Mutating an antibody Fv against a phage protein

Target, a phage protein: MLAEQAKRLARINRAALLKSKKKTYKYVKKRIVSSVEIGGSFVQFNRDEISYEAIKAIYKEGYTLQLSNEYGTTILTVIWE

Starting Fv, with VH and VL each numbered sequentially: VH: QVQLVQSGAEVKKPGESVKVSCKASGYTSTRYIIHWVRQAPGQGLEWMGWIHLGNGFTQYNEKFKGRVTITADKSTSTAYMELSSLRSEDTAVYYCARRRRPSTYWGQGTTVTVSS VL: DIQMTQSPSSLSASVGDRVTITCKASQNLGLGEAWYQQKPGKAPKLLISSISTLQSGVPSRFSGSGSGTDFTLTISSLQPEDFATYFCQQEWFNILTFGQGTKVEIK

Structure prediction before any mutation:
Amino acid sequence: MLAEQAKRLARINRAALLKSKKKTYKYVKKRIVSSVEIGGSFVQFNRDEISYEAIKAIYKEGYTLQLSNEYGTTILTVIWE
Amino acid sequence: QVQLVQSGAEVKKPGESVKVSCKASGYTSTRYIIHWVRQAPGQGLEWMGWIHLGNGFTQYNEKFKGRVTITADKSTSTAYMELSSLRSEDTAVYYCARRRRPSTYWGQGTTVTVSS
Amino acid sequence: DIQMTQSPSSLSASVGDRVTITCKASQNLGLGEAWYQQKPGKAPKLLISSISTLQSGVPSRFSGSGSGTDFTLTISSLQPEDFATYFCQQEWFNILTFGQGTKVEIK
């Protein structure tokens, strides 16, 4: 196996592993509820930790969504107030 | 029904600033965002940025970064867009828009003319 | 970083014609796609949201379709009041991107 092939395959496998660990809709809703209970108006996540399916579900429920970059990390902000 | 009422037309010189207001009426919640969108004569729509009235989060189109400032006064349900260092190509109608499902509400527009 | 490319930029059609306007997004994002109508001197009016959801008060001759990066607005039987400019719009985490517009002229 050429070193370039190994590098490419390792990158592909790391991406697949990260995708399988992503948090779902239930996790996001739990964080929202916890924030509401203490009077919060938003929650933040590392974007890469949240499944796209969870994001689409949250979007359909009417939450305001923002992406921002902070020090090389993409932050998902879910806003209701 | 929500209505967005914008401030009146403005005539400015290059290098000046303009501040346009957008007051929401008929709805007292601050749990929404106001977009700012402009349209130069005979041109399409260009998104400038948004503000969330409840918590003040903003996001700007990078084209306008450094020249646009969007603010809000949640006690009056009013959003503001300020554009600085005006140029002739900033001549446009400036709209505020608010998403309220199932619809999106637009202000009437504010004409800003930049001429020497 | 979504770009929306609309086709055609203008068209002429007769009352009763079927009109099709297309819009191509530079990326398949899937959160929201909308169509607006704008008449001279007026603010844009939302016709279609979420690709195919007709807004209240919009005549049923308007329809939207699409998937992936390709979206279509169809007017099944053009009426005199449909003389306007039409814009597609994509939303990605509240960033709005508009197509350049399609001017529809009667005759």

All structures and effects on binding described here are computed predictions rather than laboratory measurements.

Round 1 tries VH Phe57Tyr and VL Asn94Tyr. In the starting design, the first baseline, VH Phe57 rests against target Phe42, Thr77 and Ile79, while VL Asn94 hydrogen-bonds to the backbone of target Leu65. Are these mutations worth making?

Result: Probably not; binding is predicted to fall, and the baseline stays. The variant cannot be placed reliably on the target, so the cause is unclear.

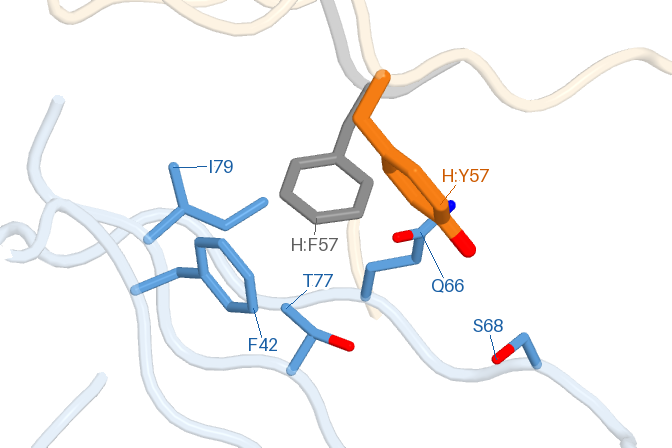
VH Phe57Tyr overlaid on the baseline pose, with the old side chain gray, the new one orange, and target Phe42, Thr77, Ile79 and their neighbours blue. These views use one predicted model apiece and draw its polar contacts as dashes; the text goes by what most predictions agree on, which may be fewer bonds.

Round 2 combines VH Gly54Ala, VL Leu31Ile and VL Asn94Lys. The glycine grazes target Glu81, the leucine lies against target Lys56 and Tyr59, and the asparagine bonds to the target Leu65 backbone. Can this set be regarded as beneficial?

Result: No, it is predicted to be detrimental and is dropped. No dependable pose emerges. Both variants so far remove VL Asn94, which may matter, but neither isolates it.

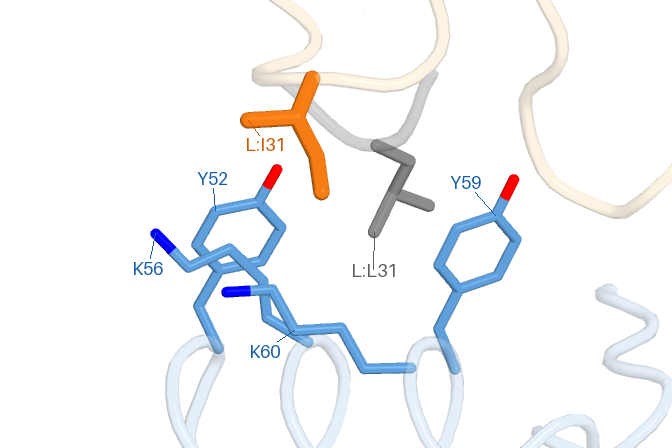
VL Leu31Ile overlaid on the baseline pose, near target Tyr52, Lys56, Tyr59 and Lys60.

Round 3 makes VL Gly30Ile, Gly32Asp and Trp92Tyr. VL Gly30 brushes target Tyr52 and Lys56, VL Gly32 brushes target Tyr59, and the tryptophan leans on target Leu67. What happens to complex formation?

Result: It is predicted to be favoured, and all three mutations enter the baseline. VL Asp32 presses against target Tyr59 and hydrogen-bonds to it, plausibly because a carboxylate suits the tyrosine hydroxyl. VL Ile30 only grazes target Tyr52, and VL Tyr92 still meets target Leu67.

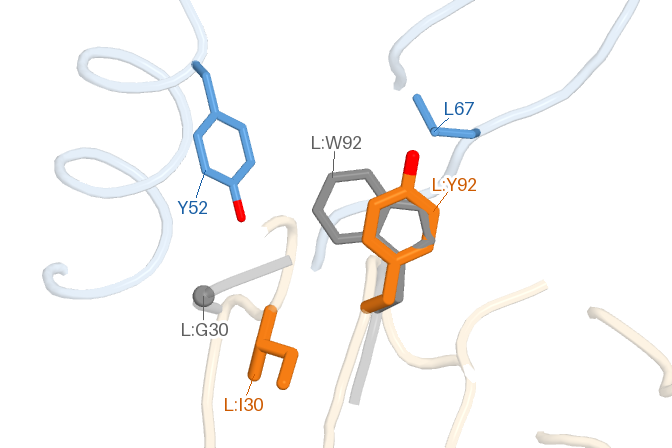
VL Trp92Tyr and Gly30Ile with target Tyr52 and Leu67.

Round 4 tests VH Arg101Leu in CDR-H3. The arginine contacts target Tyr59 and Gly62 and hydrogen-bonds to that tyrosine's backbone. Is the swap worthwhile?

Result: Not for binding; little change is expected, and the baseline stands. Leucine loses the bond but stays against target Tyr59, suggesting that the arginine's polar tip adds little.

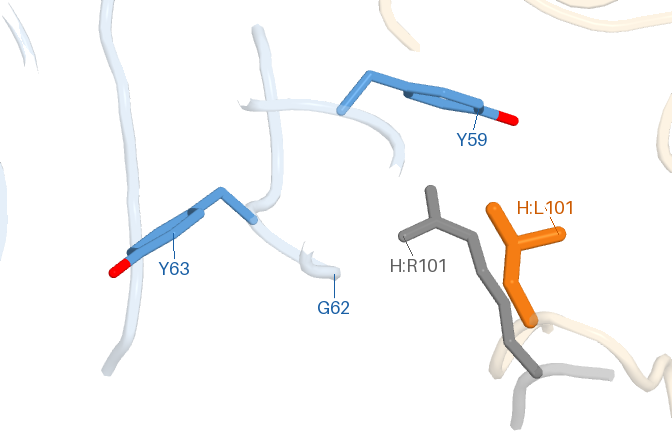
VH Arg101Leu with target Tyr59, Gly62 and Tyr63.

Round 5 joins VH Asn55Thr and Arg101Gly with VL Asp32Asn and Ile95Val. The asparagine and arginine bond to the target backbone at Glu81 and Tyr59 respectively, the aspartate bonds to target Tyr59, and the isoleucine has no lasting contact. Does this benefit engagement of the target?

Result: No, it is predicted to be inconsequential and is not kept. VH Thr55 settles against target Ile79 and Glu81, while VH Gly101 and VL Val95 make no stable contact. VL Asn32 preserves the bond to target Tyr59, so a charge may be unnecessary there.

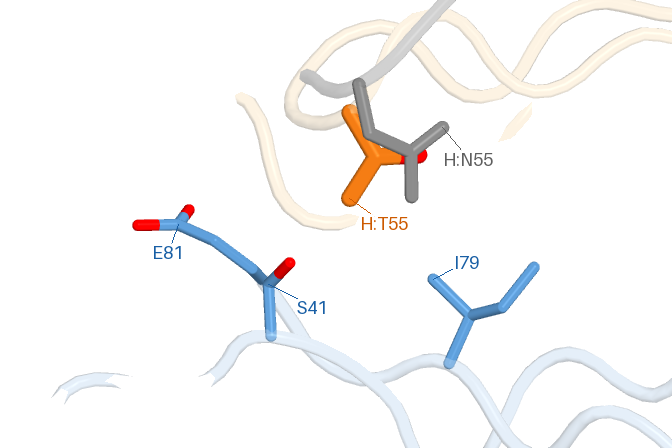
VH Asn55Thr with target Ser41, Ile79 and Glu81.

Round 6 makes VL Ile30Phe and Asp32Gln in CDR-L1. The isoleucine skims target Tyr52, and the aspartate bonds to target Tyr59. How does complex formation respond?

Result: It is predicted to be disfavoured, so the baseline holds. VL Phe30 still only skims target Tyr52. VL Gln32 touches target Tyr59 without bonding, perhaps because its longer side chain misplaces the polar group.

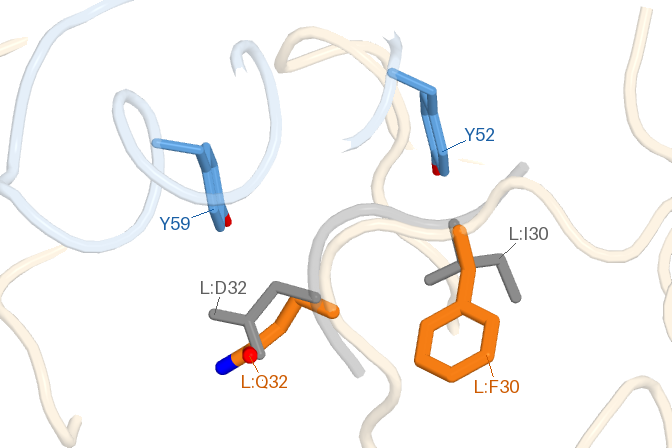
VL Asp32Gln and Ile30Phe with target Tyr52 and Tyr59.

Round 7 pairs VH Arg31Lys with VL Tyr92Phe. The arginine sits against target Glu81 and the tyrosine against target Leu67. Is the pair worth adopting?

Result: Probably not; weaker binding is predicted, and neither is kept. Both new residues retain their partners, so the contacts do not explain the decline.

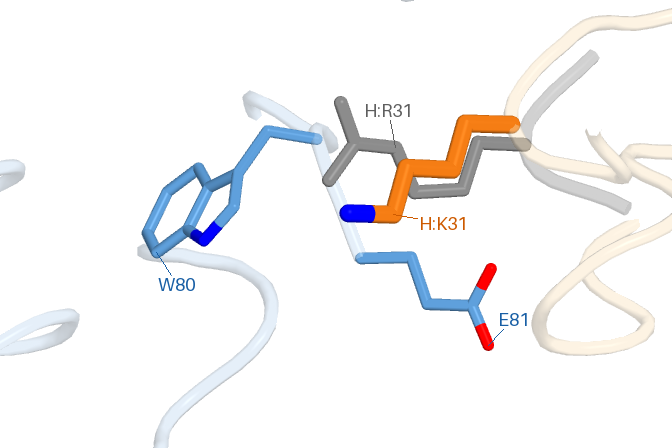
VH Arg31Lys with target Trp80 and Glu81.

Round 8 tests VL Asp32Gly alone, restoring the starting residue where aspartate contacts and bonds to target Tyr59. Can this be considered beneficial?

Result: No, it is predicted to be detrimental, and the aspartate stays. Glycine hardly reaches target Tyr59. This isolates VL Asp32 as a contributor, probably through its hydrogen bond and close fit.

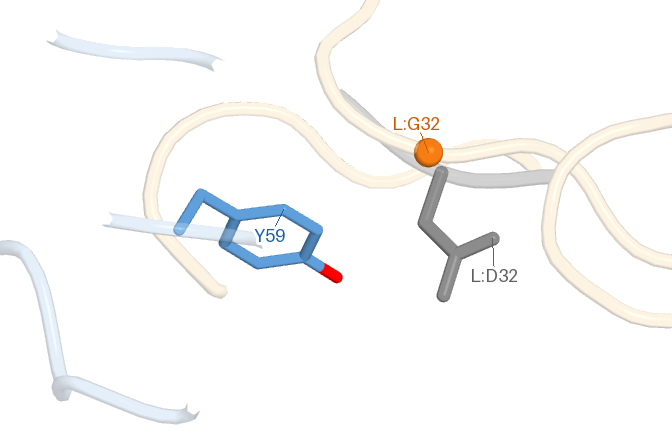
VL Asp32Gly with target Tyr59.

Round 9 tests VL Glu91Asp in CDR-L3. The glutamate lies against target Tyr59 and hydrogen-bonds to it. What is the effect on complex formation?

Result: It is predicted to be favoured, and VL Asp91 joins the baseline. It makes the same contacts, while VH Gln59 gains a bond to the target Leu67 backbone. The shorter side chain may hold the tyrosine with less loss of flexibility, though its contacts alone do not explain the gain.

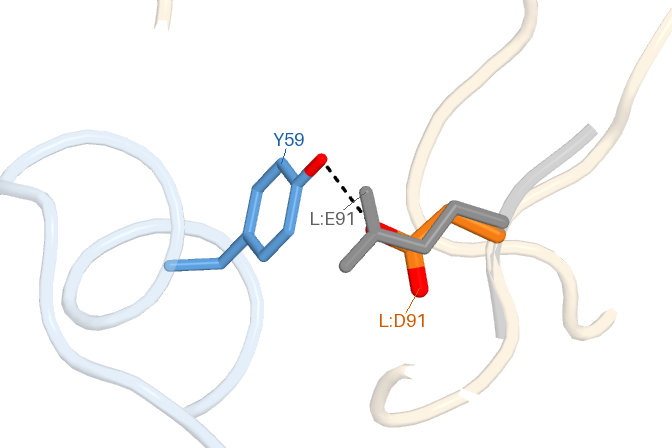
VL Glu91Asp with target Tyr59.

Round 10 makes VH Tyr32Ser, Ile33Ala, Arg101Ile and Thr104Tyr. The old tyrosine and threonine lack steady contacts, and VH Ile33 rests on target Thr64. The arginine now bonds to the backbones of target Tyr59 and Tyr63. Are these mutations worth it?

Result: Probably, yes. A gain in binding is predicted, and all four carry forward. VH Tyr104 hydrogen-bonds to target Tyr59, and VH Ile101 leans on that residue. The VH Ala33 backbone bonds to target Thr64, which VH Ser32 brushes. The unchanged VH Arg99 now contacts target Tyr59 and bonds to the target Tyr63 backbone, while VH Thr58 and Gln59 lose their bonds to target Gln66 and Leu67. A closer fit around target Tyr59 may be responsible, but no single mutation can take the credit.

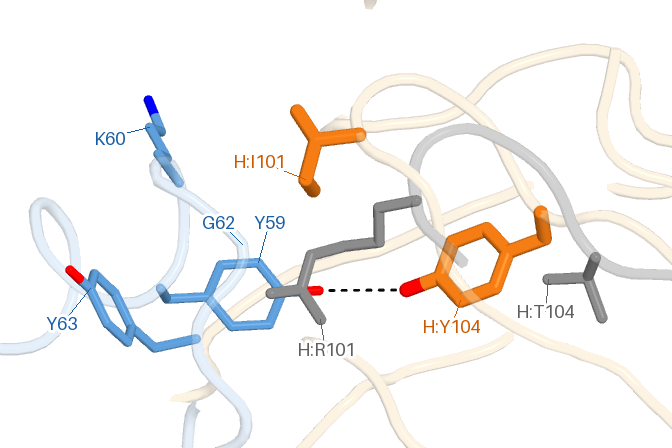
VH Arg101Ile and Thr104Tyr with target Tyr59, Lys60, Gly62 and Tyr63.

Round 11 combines VH Thr58Lys and Pro102Val. The threonine just reaches target Gln66, and the proline has no consistent partner. Is this beneficial for engagement?

Result: Yes, it is predicted to be beneficial and becomes the baseline. VH Val102 nestles against target Lys60, VH Lys58 remains at the edge of target Gln66, and VH Phe57 regains target Thr77. Valine may suit the lysine's hydrocarbon stem, although it is not tested alone.

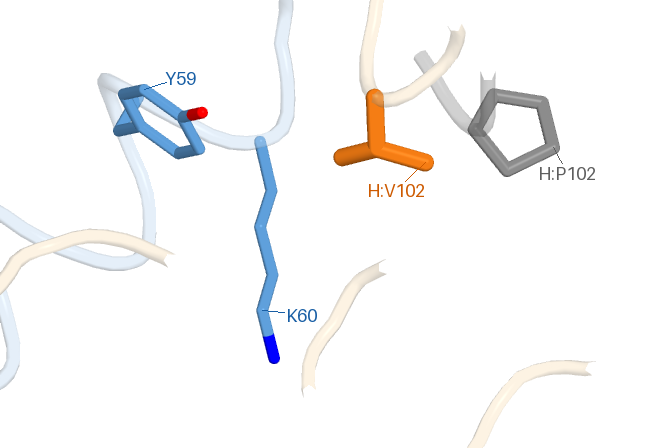
VH Pro102Val with target Tyr59 and Lys60.

Round 12 tries VH Tyr104Ala with VL Asp32Glu and Tyr92Thr. VH Tyr104 and VL Asp32 bond to target Tyr59, and VL Tyr92 lies on target Leu67. How does complex formation fare?

Result: It is predicted to be strongly disfavoured, and the set is discarded. The alanine and threonine lose steady contact, VL Glu32 touches target Tyr59 without bonding, and VH Arg99 releases target Tyr59 and Tyr63. Disrupting this hydrogen-bond network probably accounts for much of the loss.

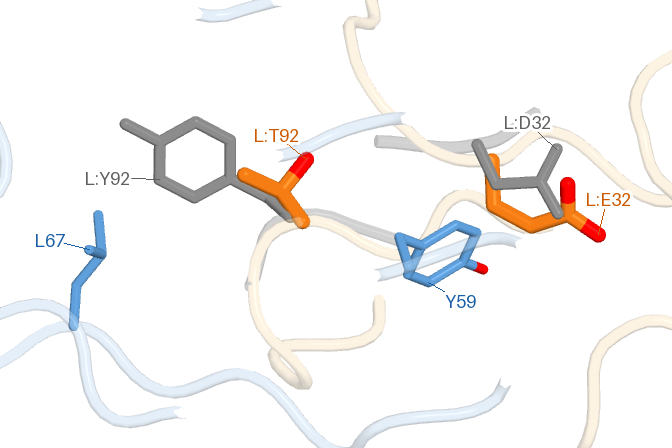
VL Asp32Glu and Tyr92Thr with target Tyr59 and Leu67.

Round 13 pairs VH Val102Trp with VL Tyr92Val. The old residues contact target Lys60 and Leu67 respectively. Is this worth doing?

Result: Probably not; binding is predicted to fall, and the baseline remains. Neither replacement holds a contact, and VL Leu31 and Phe93 slip off target Leu65. Tryptophan may be too bulky for its site, and valine too short to replace a ring.

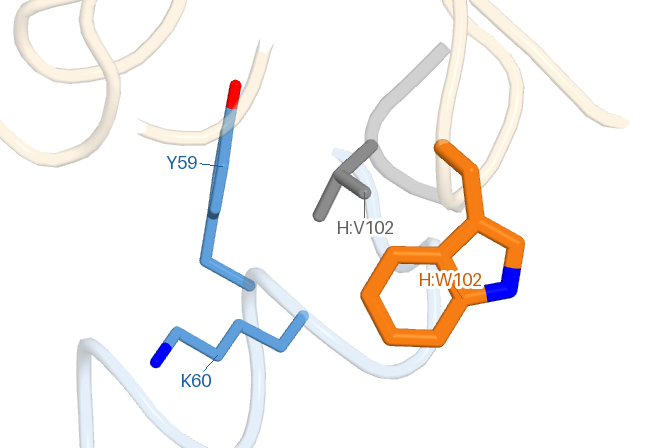
VH Val102Trp with target Tyr59 and Lys60.

Round 14 joins VH Val102Ile with VL Leu29Phe and Leu31Lys. The valine meets target Lys60, VL Leu29 meets target Tyr52, and VL Leu31 meets target Tyr59 and Leu65. Can these be counted as beneficial?

Result: No, they are predicted to be highly detrimental and are dropped. VH Ile102 and VL Phe29 find no steady partner, and VL Lys31 merely grazes target Lys56. Trading a hydrophobic contact for a positive charge near target lysines is one plausible cause.

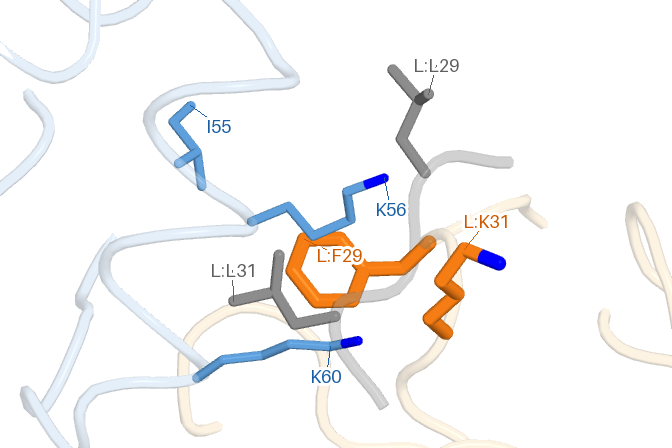
VL Leu31Lys and Leu29Phe, with the baseline overlaid on the new pose, near target Ile55, Lys56 and Lys60.

Round 15 makes VH Ala33Thr, Arg99Gln and Ile101Gly with VL Leu31Gly. The alanine now only brushes target Thr64, and the isoleucine skims target Tyr59 through Gly62. The arginine bonds to the backbones of target Tyr59 and Tyr63, and the leucine contacts target Tyr59 and Leu65. What becomes of complex formation?

Result: It is predicted to be strongly disfavoured, leaving the baseline unchanged. VH Thr33 gains a bond to target Thr64, but VH Gln99 loses the backbone bonds, VH Gly101 stays peripheral and VL Gly31 disengages. VH Val102 and Tyr104 also lose their hold. Weaker support around target Tyr59 probably outweighs the new bond.

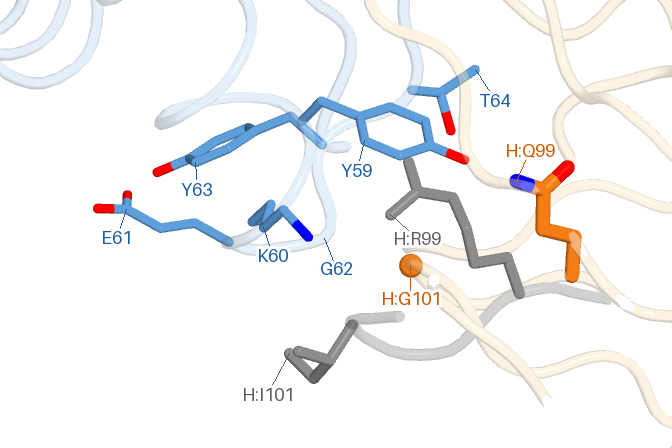
VH Arg99Gln and Ile101Gly with target Tyr59 through Thr64.

Round 16 tries VH Arg31Gly, Asn55Thr and Arg99Lys. VH Arg31 grazes target Trp80, VH Asn55 bonds to the target Glu81 backbone, and VH Arg99 bonds to the backbones of target Tyr59 and Tyr63. Is the combination worthwhile?

Result: Probably not; reduced binding is expected, and it is set aside. VH Gly31 skims target Glu81, and VH Thr55 rests on target Ile79. VH Lys99 contacts target Tyr59 without the backbone bonds, and VH Val102 and Tyr104 again lose their interactions. Since VH Asn55Thr appears tolerated in round 5, suspicion falls more on lysine, which lacks arginine's broad hydrogen-bonding head.

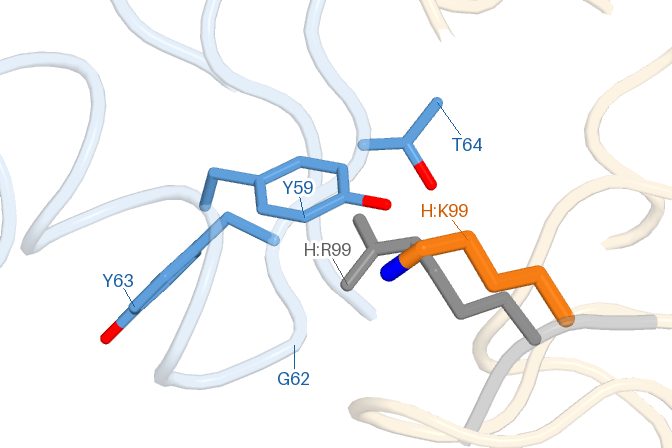
VH Arg99Lys with target Tyr59, Gly62, Tyr63 and Thr64.

Round 17 pairs VH Arg31Asn with VL Phe93Tyr. The arginine grazes target Trp80, and the phenylalanine sits among target Ile55, Leu65, Gln66, Leu67 and Leu76. Does the pair benefit engagement?

Result: No, it is predicted to be inconsequential and is not adopted. VH Asn31 lightly touches target Gly62 and Trp80. VL Tyr93 keeps the ring's contacts and adds a hydrogen bond to target Arg47, which may only repay the cost of removing water from the hydroxyl.

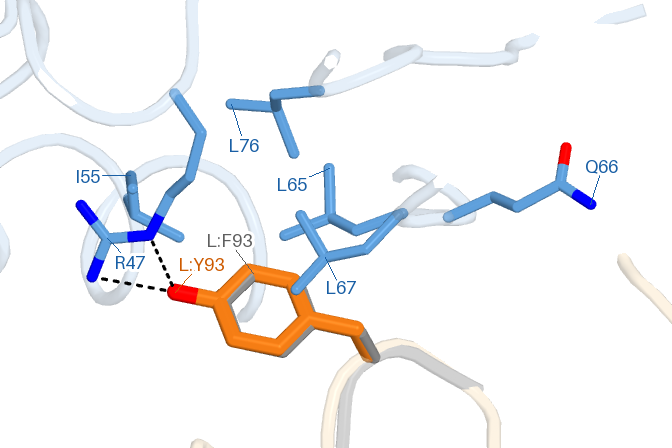
VL Phe93Tyr with target Arg47, Ile55, Leu65, Gln66, Leu67 and Leu76.

The best design is the baseline from round 11, with a confidently modelled interface and far better predicted binding than the start. It carries VH Tyr32Ser, Ile33Ala, Thr58Lys, Arg101Ile, Pro102Val and Thr104Tyr, plus VL Gly30Ile, Gly32Asp, Glu91Asp and Trp92Tyr.

Final Fv: VH: QVQLVQSGAEVKKPGESVKVSCKASGYTSTRSAIHWVRQAPGQGLEWMGWIHLGNGFKQYNEKFKGRVTITADKSTSTAYMELSSLRSEDTAVYYCARRRIVSYYWGQGTTVTVSS VL: DIQMTQSPSSLSASVGDRVTITCKASQNLILDEAWYQQKPGKAPKLLISSISTLQSGVPSRFSGSGSGTDFTLTISSLQPEDFATYFCQQDYFNILTFGQGTKVEIK

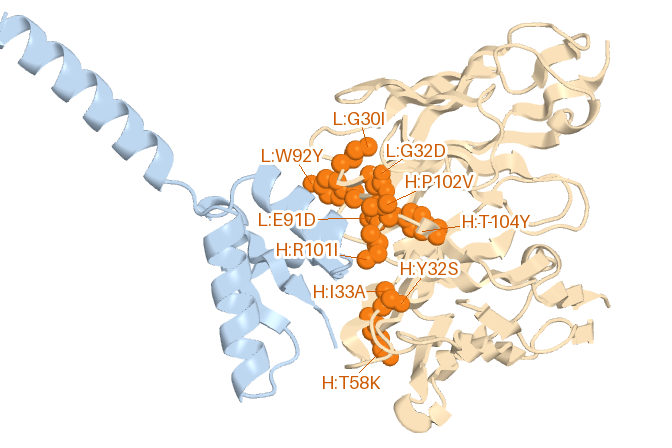
The whole final complex, with the target pale blue, the binder pale orange and side chains that differ from the start as orange spheres.

The predictions favour a binder that surrounds target Tyr59 with hydrogen-bond partners. The clearest evidence supports short aspartates at VL 32 and VL 91, with asparagine apparently tolerated at VL 32. Combined mutations also point to tyrosine at VH 104 and to arginine at VH 99, which reaches the target backbone.

Around this centre, the predictions favour hydrophobic contact: an aromatic ring at VL 93 among target Ile55, Leu65, Leu67 and Leu76, tyrosine at VL 92 against target Leu67, leucines at VL 29 and VL 31, and valine at VH 102 beside target Lys60. VH Trp50, His52, Asn55 and Phe57 cover the adjoining target surface, including Thr64, Ile79 and Glu81, though their separate contributions are untested. VH 101 appears more permissive.

The predictions argue against glycine at VL 32. Less certainly, because the mutations come in groups, they also argue against longer side chains there, small residues at VL 92, lysine or glycine at VL 31, extra bulk at VH 102, and replacing VH Arg99, VH Tyr104 or VL Asn94.